The site on this peptidylprolyl isomerase poses a mixed chemical problem: aromatic and aliphatic side chains lie alongside charged residues and exposed backbone. A binder has to cover the nonpolar surface while compensating the polar groups from which it displaces water.

Target sequence: MGVTKTIIKEGSGEKPKPGQTVVIEYTGWLKDASKSDKKGNKFDSSVGRGDFEVKIGVGQVIRGWDEGVTQMRVGEKATLDISRLNSPGTDSMPSDFGYGARGFPGHIPANADLMFDVELKDLK

The binder is a nanobody (VHH) with this starting sequence: EVQLVESGGGVVQPGGSLRLSCAASGFNFGADTMAWYRQAAGIERELIASINSVNNTFYVDSVKGRFTISRDNSENTMYLQMNSLRAEDTGLYYCARYSLLRVNHFYWGQGTLVTVSS

Folding the sequences together gives this model.
């Protein structure tokens, strides 16, 4: 519901299981619907600084990653289009796919929609 | 373990300058967002400046144009250059580290005291 995955490069490997450690290269932008690729201001990236490793599907990252990355195969590159949950009256951050009503001061505004390019490089 | 050690605080006259340092260890320094928070007596810590993994910076209005955050990833050190200091800048300055993606990854240093007084 709150995340849409668009494949850039197909992978051939397995999908992560919840609790597995994924090895990922990513870049994140604030979503800007006026752009053709919807990629507004960049707010984060792992490119050039070593791959990002985390246990996926278990609430250690934003919910849109738990939902989107668990649908990816090893070797896949994809764009994740992440929006807040559409639950009425919910500003509760743990239930949102992104950062919710709190945002992250200075970098991610409240209720931000996000675009990520993600490469799932490996499972551990 | 994550360690953040602030230094460079001291007593300075209004209009003066100080440069704070935050030495970091125990994590991938270049991958995280680093920030300076300040706590004046009797109030909550407030974010004053931050720098993310793509070197974008943020400043609250009260310090814009006077303070500059920077980082040196080769030395695992973040800096805060504070110019044109005012009495209201007095407080305990904390280095902070957090991930924009990881849930519950927020760490603080022990703080360094800045006193701006005649």
């Amino acid at each position: 519901m709150g995340v849409t995955k668009t494949i850039i490069k197909e992978g051939s490997g397995e999908k992560p299981k919840p609790g597995q450690t994924v090895v990922i290269e990513y870049t994140g932008w604030l979503k800007d619907a006026s752009k053709s690729d919807k990629k507004g201001n960049k707010f984060d990236s792992s490119v050039g600084r070593g791959d990002f490793e985390v246990k996926i599907g278990v609430g250690q990252v934003i919910r849109g990653w738990d939902e989107g990355v668990t649908q990816m195969r090893v070797g896949e590159k994809a764009t994740l289009d992440i929006s807040r949950l559409n639950s009425p009256g919910t500003d509760s951050m743990p239930s949102d796919f992104g950062y919710g009503a709190r945002g992250f001061p200075g970098h991610i505004p409240a209720n931000a929609d996000l675009m990520f390019d993600v490469e799932l490089k490996d499972l551990k | 373990e994550v360690q953040l050690v602030e230094s460079g605080g001291g007593v300075v006259q209004p209009g003066g300058s100080l440069r704070l340092s935050c030495a970091a260890s125990g994590f991938n320094f270049g991958a995280d967002t680093m920030a300076w928070y300040r706590q004046a007596a009797g109030i909550e810590r407030e974010l004053i400046a931050s720098i993310n993994s793509v070197n974008n910076t943020f400043y609250v209005d009260s310090v814009k144009g006077r303070f500059t955050i920077s980082r040196d990833n080769s030395e695992n050190t973040m800096y805060l250059q504070m110019n044109s200091l005012r009495a209201e800048d007095t407080g305990l300055y904390y280095c902070a580290r957090y991930s924009l993606l990881r849930v519950n990854h927020f760490y603080w240093g022990q703080g360094t005291l800045v006193t701006v007084s005649s």

All structures and binding outcomes described here are computed, and none is measured. Numbering is sequential along each chain and follows no antibody scheme. Every swap is in the nanobody, and each mutant is built on and compared with the reference, the best design so far.

## Mutant 1: N52H

In CDR2, N52 hydrogen-bonds to the backbone of target F43 and to target H107, against which it also rests. N52H is predicted to diminish binding. The histidine turns to target D44, which loses its hydrogen bond with binder S53. The ring probably cannot reproduce the bridging geometry of the smaller amide.

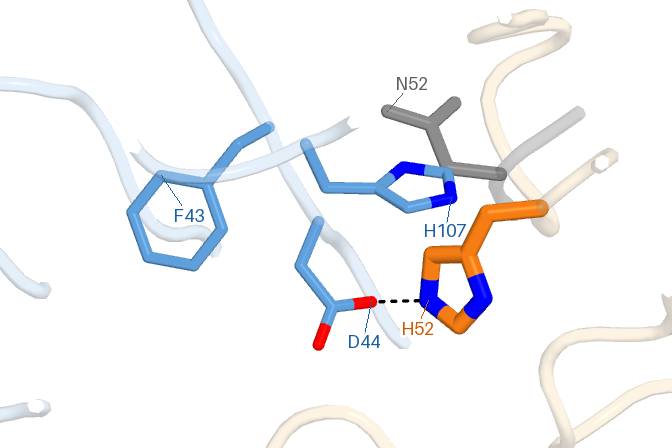
N52H near target F43, D44 and H107, with the old side chain gray, the new one orange and target residues blue. The close-ups each come from a single predicted structure, whose polar contacts are dashed; some don't hold up in repeat predictions, and the text doesn't count them.

## Mutant 2: S53E, L101M, V103R

Binder S53 hydrogen-bonds to target D44 and S45. In CDR3, L101 occupies a pocket of target Y26, F52, I62, W65 and F116, and V103 lies along target Q60 and V61. The triple mutant scores far below the reference. It cannot be placed reliably on the target. Charge repulsion near D44 or crowding around the pocket may contribute, but no swap can be singled out.

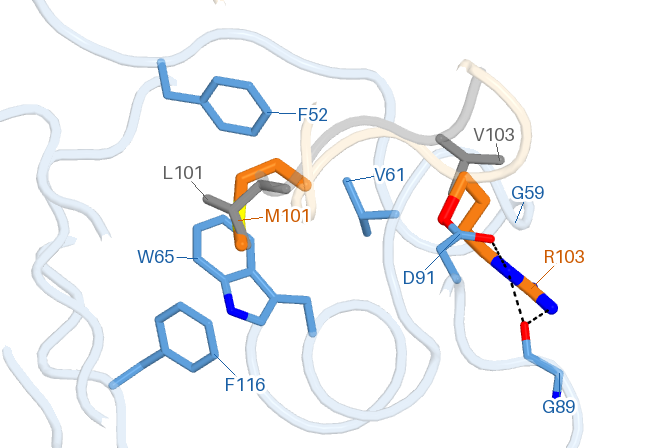
L101M and V103R, with target F52, V61, W65 and F116.

## Mutant 3: A31L

A31, in CDR1, only grazes target D44 and R49. With A31L the modelled interaction gets stronger, and this mutant becomes the reference. Leucine reaches target S46 and F52, a fit that apparently outweighs a lost hydrogen bond between the binder G30 backbone and target R49.

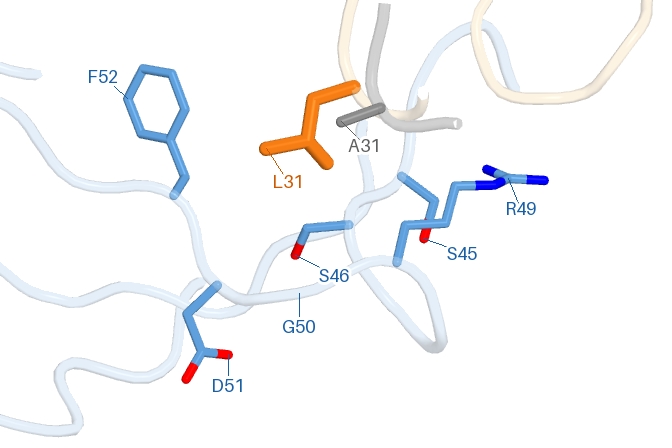
A31L beside target S46, R49 and F52.

## Mutant 4: R102L

CDR3 residue R102 leans on target F52 and hydrogen-bonds to the target E53 backbone. R102L is predicted to bind more weakly. Leucine keeps the F52 contact, but its side chain cannot donate a hydrogen bond, and the missing link to E53 is the likely cost.

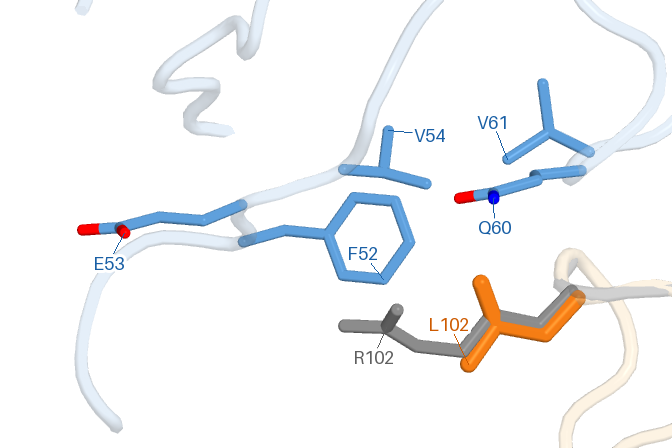
R102L with target F52, E53 and V54.

## Mutant 5: L101A

Binder L101 sits in the aromatic pocket and shares a backbone hydrogen bond with target I62. L101A scores below the reference. The backbone bond survives, as do contacts with target F52 and W65, but packing against Y26, I62 and F116 is lost. A methyl group probably leaves the pocket underfilled.

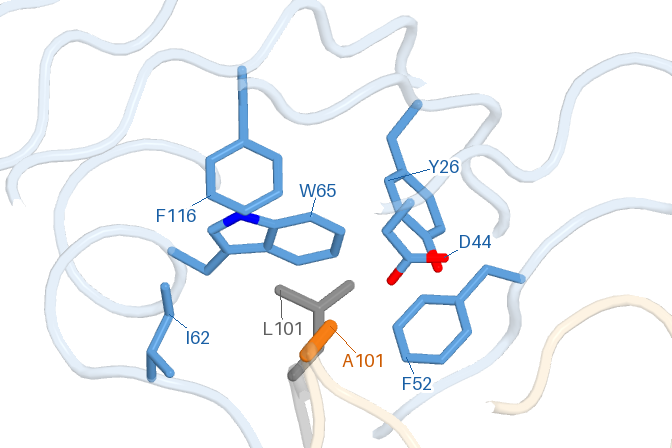
L101A among target Y26, F52, I62, W65 and F116.

## Mutant 6: R102K

This swap puts lysine in place of the arginine that meets target F52 and the E53 backbone. Predicted binding is essentially unchanged, and the reference keeps R102. Lysine preserves both contacts and also touches target V54, suggesting that either long, positively charged hydrogen-bond donor can serve.

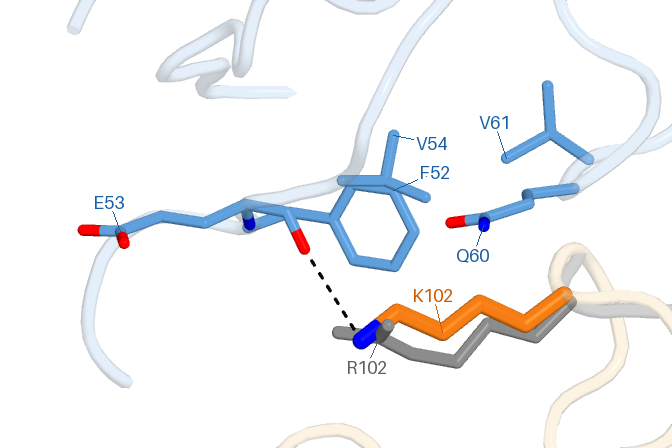
R102K with target F52, E53 and V54.

## Mutant 7: L31Y

Binder L31 rests against target S46 and F52. L31Y is predicted to diminish binding sharply. Tyrosine hydrogen-bonds to the backbone of target R49, G50 and D51 but gives up F52, while binder N28 loses its bond to R49. The new polar contacts may do little more than replace bonds to water, leaving the lost packing uncompensated.

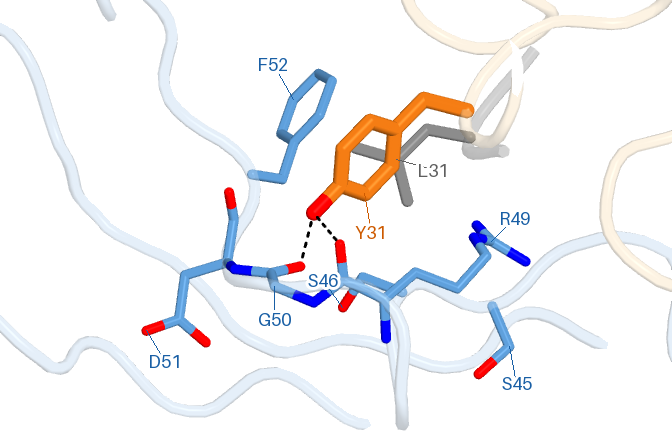
L31Y beside target S46, R49, G50, D51 and F52.

## Mutant 8: N52H

N52H is now made in the L31 background, where N52 still bridges target F43 and H107. The modelled interaction gets weaker. Histidine again shifts to target D44, and binder S53 loses its hydrogen bonds to both D44 and S45. The disturbance seems to spread through CDR2's polar network.

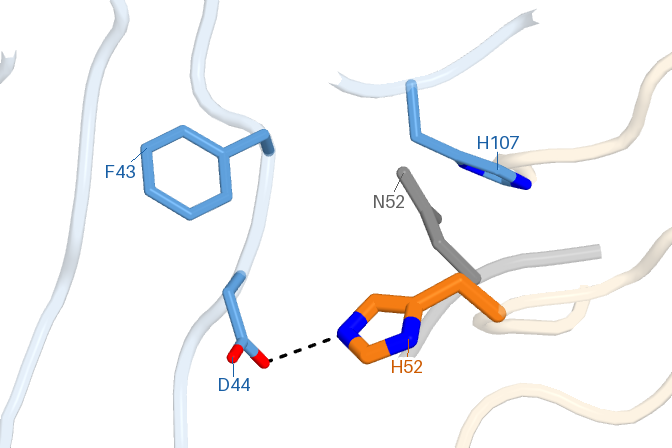
N52H with target F43, D44 and H107.

## Mutant 9: L101V

L101V shortens the side chain that contacts target Y26, F52, I62, W65 and F116. The mutant is predicted to bind more tightly and becomes the reference. Valine no longer packs against I62 but retains the backbone bond to it and, unlike alanine, reaches all four aromatic residues. Its branching close to the backbone may steady that pairing, although the contacts alone do not explain the gain.

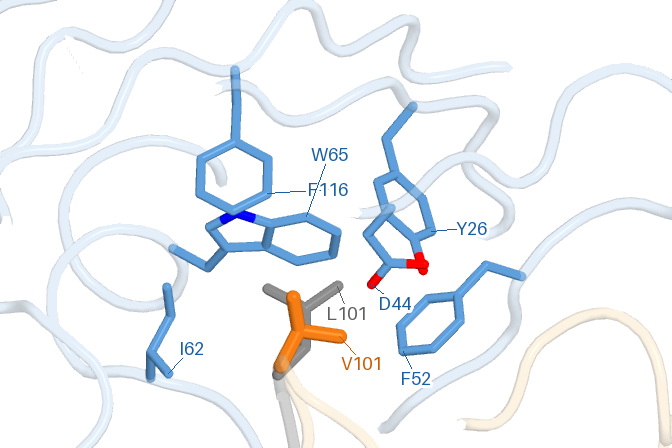
L101V among target Y26, F52, I62, W65 and F116.

## Mutant 10: I51D

I51, in CDR2, makes only marginal contact with target H107. I51D scores far below the reference. The aspartate finds no consistent partner on the target, and the interface contacts do not account for so large a drop. This position usually faces the nanobody core, where a charge could unsettle the loop's support.

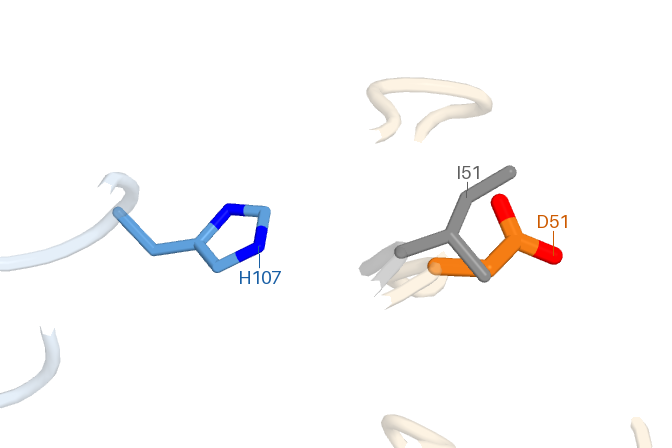
I51D near target H107.

## Mutant 11: N28T, N55G, F58Y

In CDR1, N28 hydrogen-bonds to the target R49 backbone. In CDR2, N55 has no lasting target contact, and F58 covers target P105 and G106. Together the swaps are predicted to diminish binding. T28 merely brushes R49, G55 stays unengaged, and Y58 keeps the ring contacts. The lost hydrogen bond is a plausible cause, but the swaps are not tested separately.

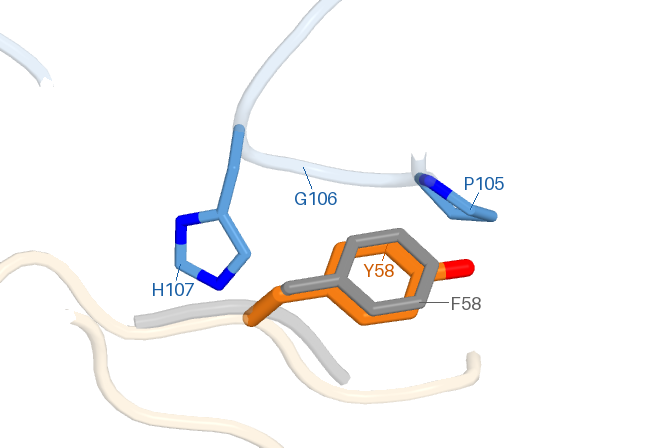
F58Y with target P105, G106 and H107.

## Mutant 12: S50D

S50, at the start of CDR2, hydrogen-bonds to target H107. S50D is predicted to boost binding and is carried into the reference. The hydrogen bond persists, though binder L47 loses touch with target P105. A carboxylate may be a better partner for histidine than a hydroxyl, particularly if the ring is partly protonated.

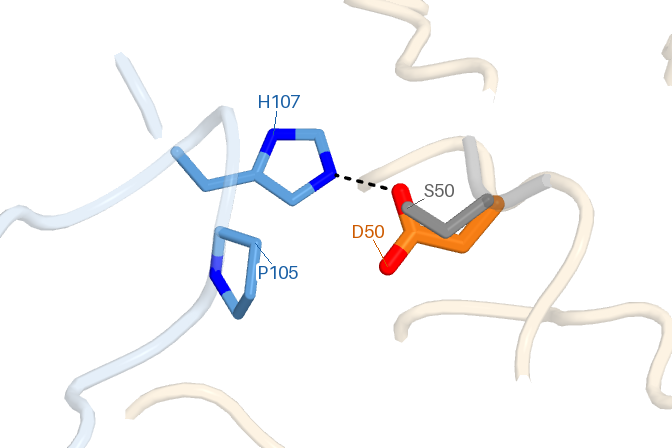
S50D near target P105 and H107.

## Mutant 13: D50S, S53T, Y98I

Binder D50 hydrogen-bonds to target H107, and S53 to target D44, S45 and R49, while Y98 in CDR3 contacts target F104. The combination scores above the reference and replaces it. The restored S50 keeps the H107 bond and touches F104, T53 and I98 retain their predecessors' contacts, and binder L47 regains target P105. A better fit around F104 or a more constrained CDR2 might be responsible. No individual swap can be credited, so this does not show that serine surpasses aspartate.

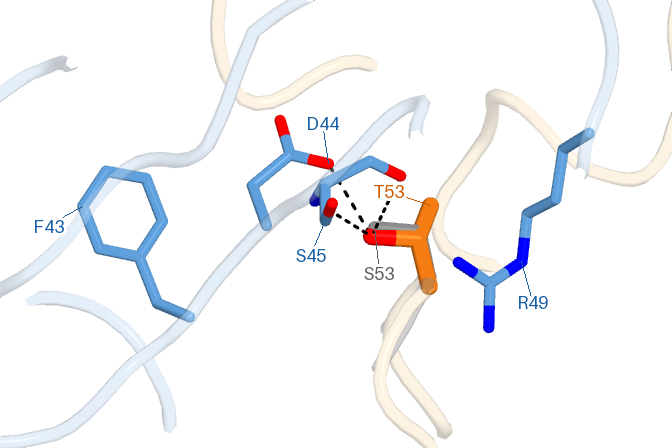
S53T with target F43, D44, S45 and R49.

## Mutant 14: V54E

Binder V54, in CDR2, lies across target K42, F43, D44 and S45. V54E is predicted to bind more weakly. Glutamate gains a salt bridge with target R49 and a hydrogen bond to the S45 backbone, but these probably fail to repay the cost of partly burying a charge near acidic D44.

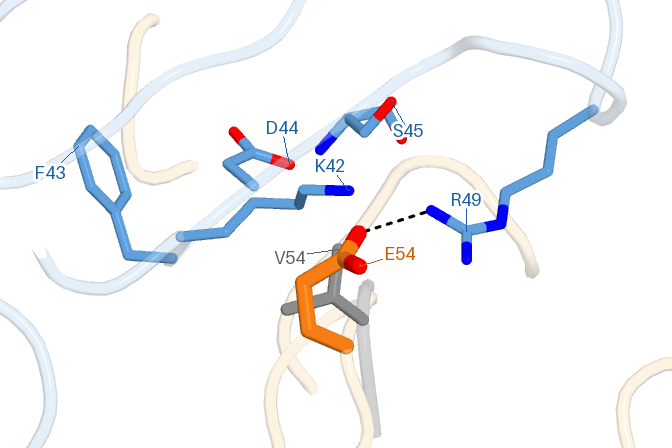
V54E with target K42, D44, S45 and R49.

## Mutant 15: L31I

L31I moves the branch point of the side chain that meets target S46 and F52. The modelled interaction weakens. Isoleucine keeps both partners and adds target R49, so no loss at this position explains the result. Its shape may fit less comfortably, and elsewhere binder Y37 parts from target F97.

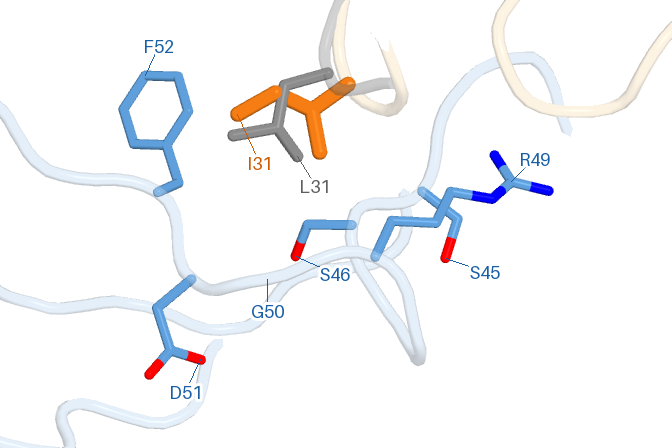
L31I beside target S46, R49 and F52.

## Mutant 16: I98N

Binder I98 sits against target F104. I98N scores about level with the reference, which retains isoleucine. Asparagine still contacts F104, and binder T33 and L100 gain contacts while Y37, L47 and F58 lose some. These shifts may cancel, and the position appears not to require a hydrophobic residue.

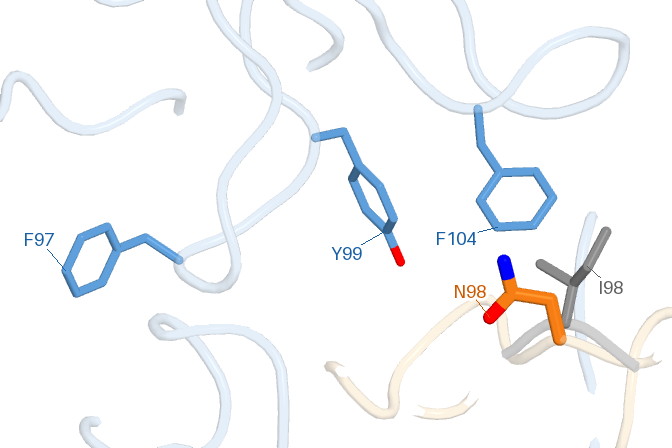
I98N with target F97, Y99 and F104.

## Mutant 17: R102L

R102L is repeated in the current reference, where arginine still engages target F52 and the E53 backbone. The swap is again predicted to diminish binding. Leucine now touches target V54 as well as F52, but the extra packing apparently cannot replace the hydrogen bond or the positive charge.

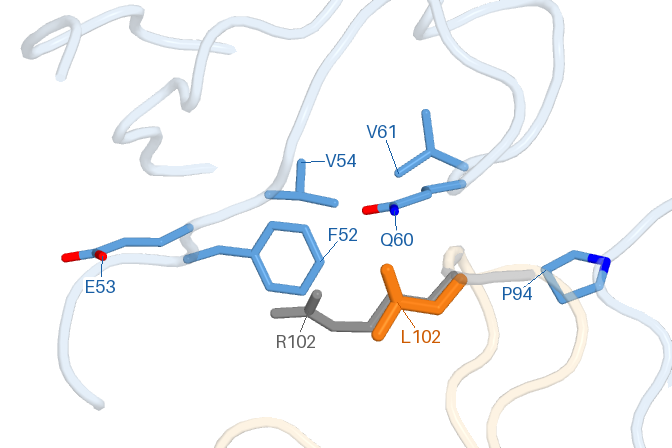
R102L with target F52, E53, V54 and Q60.

## The resulting design

The best design overall is mutant 13, which differs from the start by A31L, S53T, Y98I and L101V. It scores far above the starting nanobody, and its interface is predicted with confidence.

Final sequence: EVQLVESGGGVVQPGGSLRLSCAASGFNFGLDTMAWYRQAAGIERELIASINTVNNTFYVDSVKGRFTISRDNSENTMYLQMNSLRAEDTGLYYCARISLVRVNHFYWGQGTLVTVSS

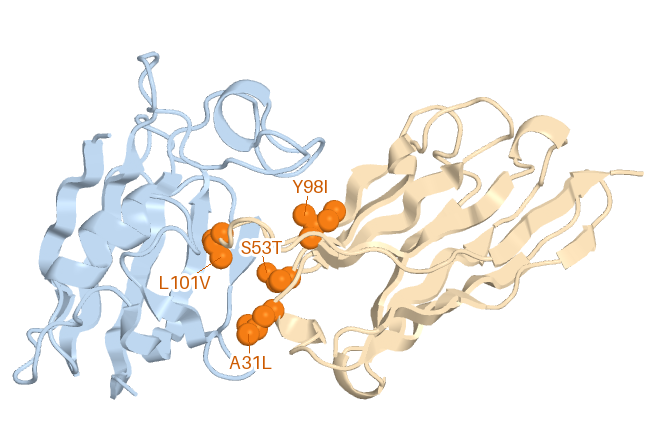
The whole final complex, with the target pale blue, the binder pale orange and side chains that differ from the start as orange spheres.

The predictions favor a CDR3 that combines nonpolar packing with backbone pairing. Binder L100 covers target F43, F104 and I108, while V101 and V103 pair with the backbone of target I62 and Q60. In the aromatic pocket, position 101 does best with valine, followed by leucine and then alanine. Position 102 favors arginine or lysine, which can reach the target E53 backbone. Position 98 is more permissive.

In CDR1, the models prefer leucine at 31, against target S46 and F52, and N28 supplies a bond to the target R49 backbone. In CDR2 they favor compact hydrogen-bonding residues: N52 bridging target F43 and H107, threonine or serine at 53 facing target D44, and serine or aspartate at 50 facing H107, with aspartate ahead in the only direct comparison. Nonpolar I51 and V54 accompany this network, and binder F58 and the framework residues Y37 and L47 extend the interface to target G106, F97 and P105.

The predictions argue against acidic residues at binder positions 51 and 54, histidine at 52, tyrosine or isoleucine at 31, alanine at 101 and leucine at 102. At this site they appear to reward well-matched side-chain shape more reliably than additional polar contacts.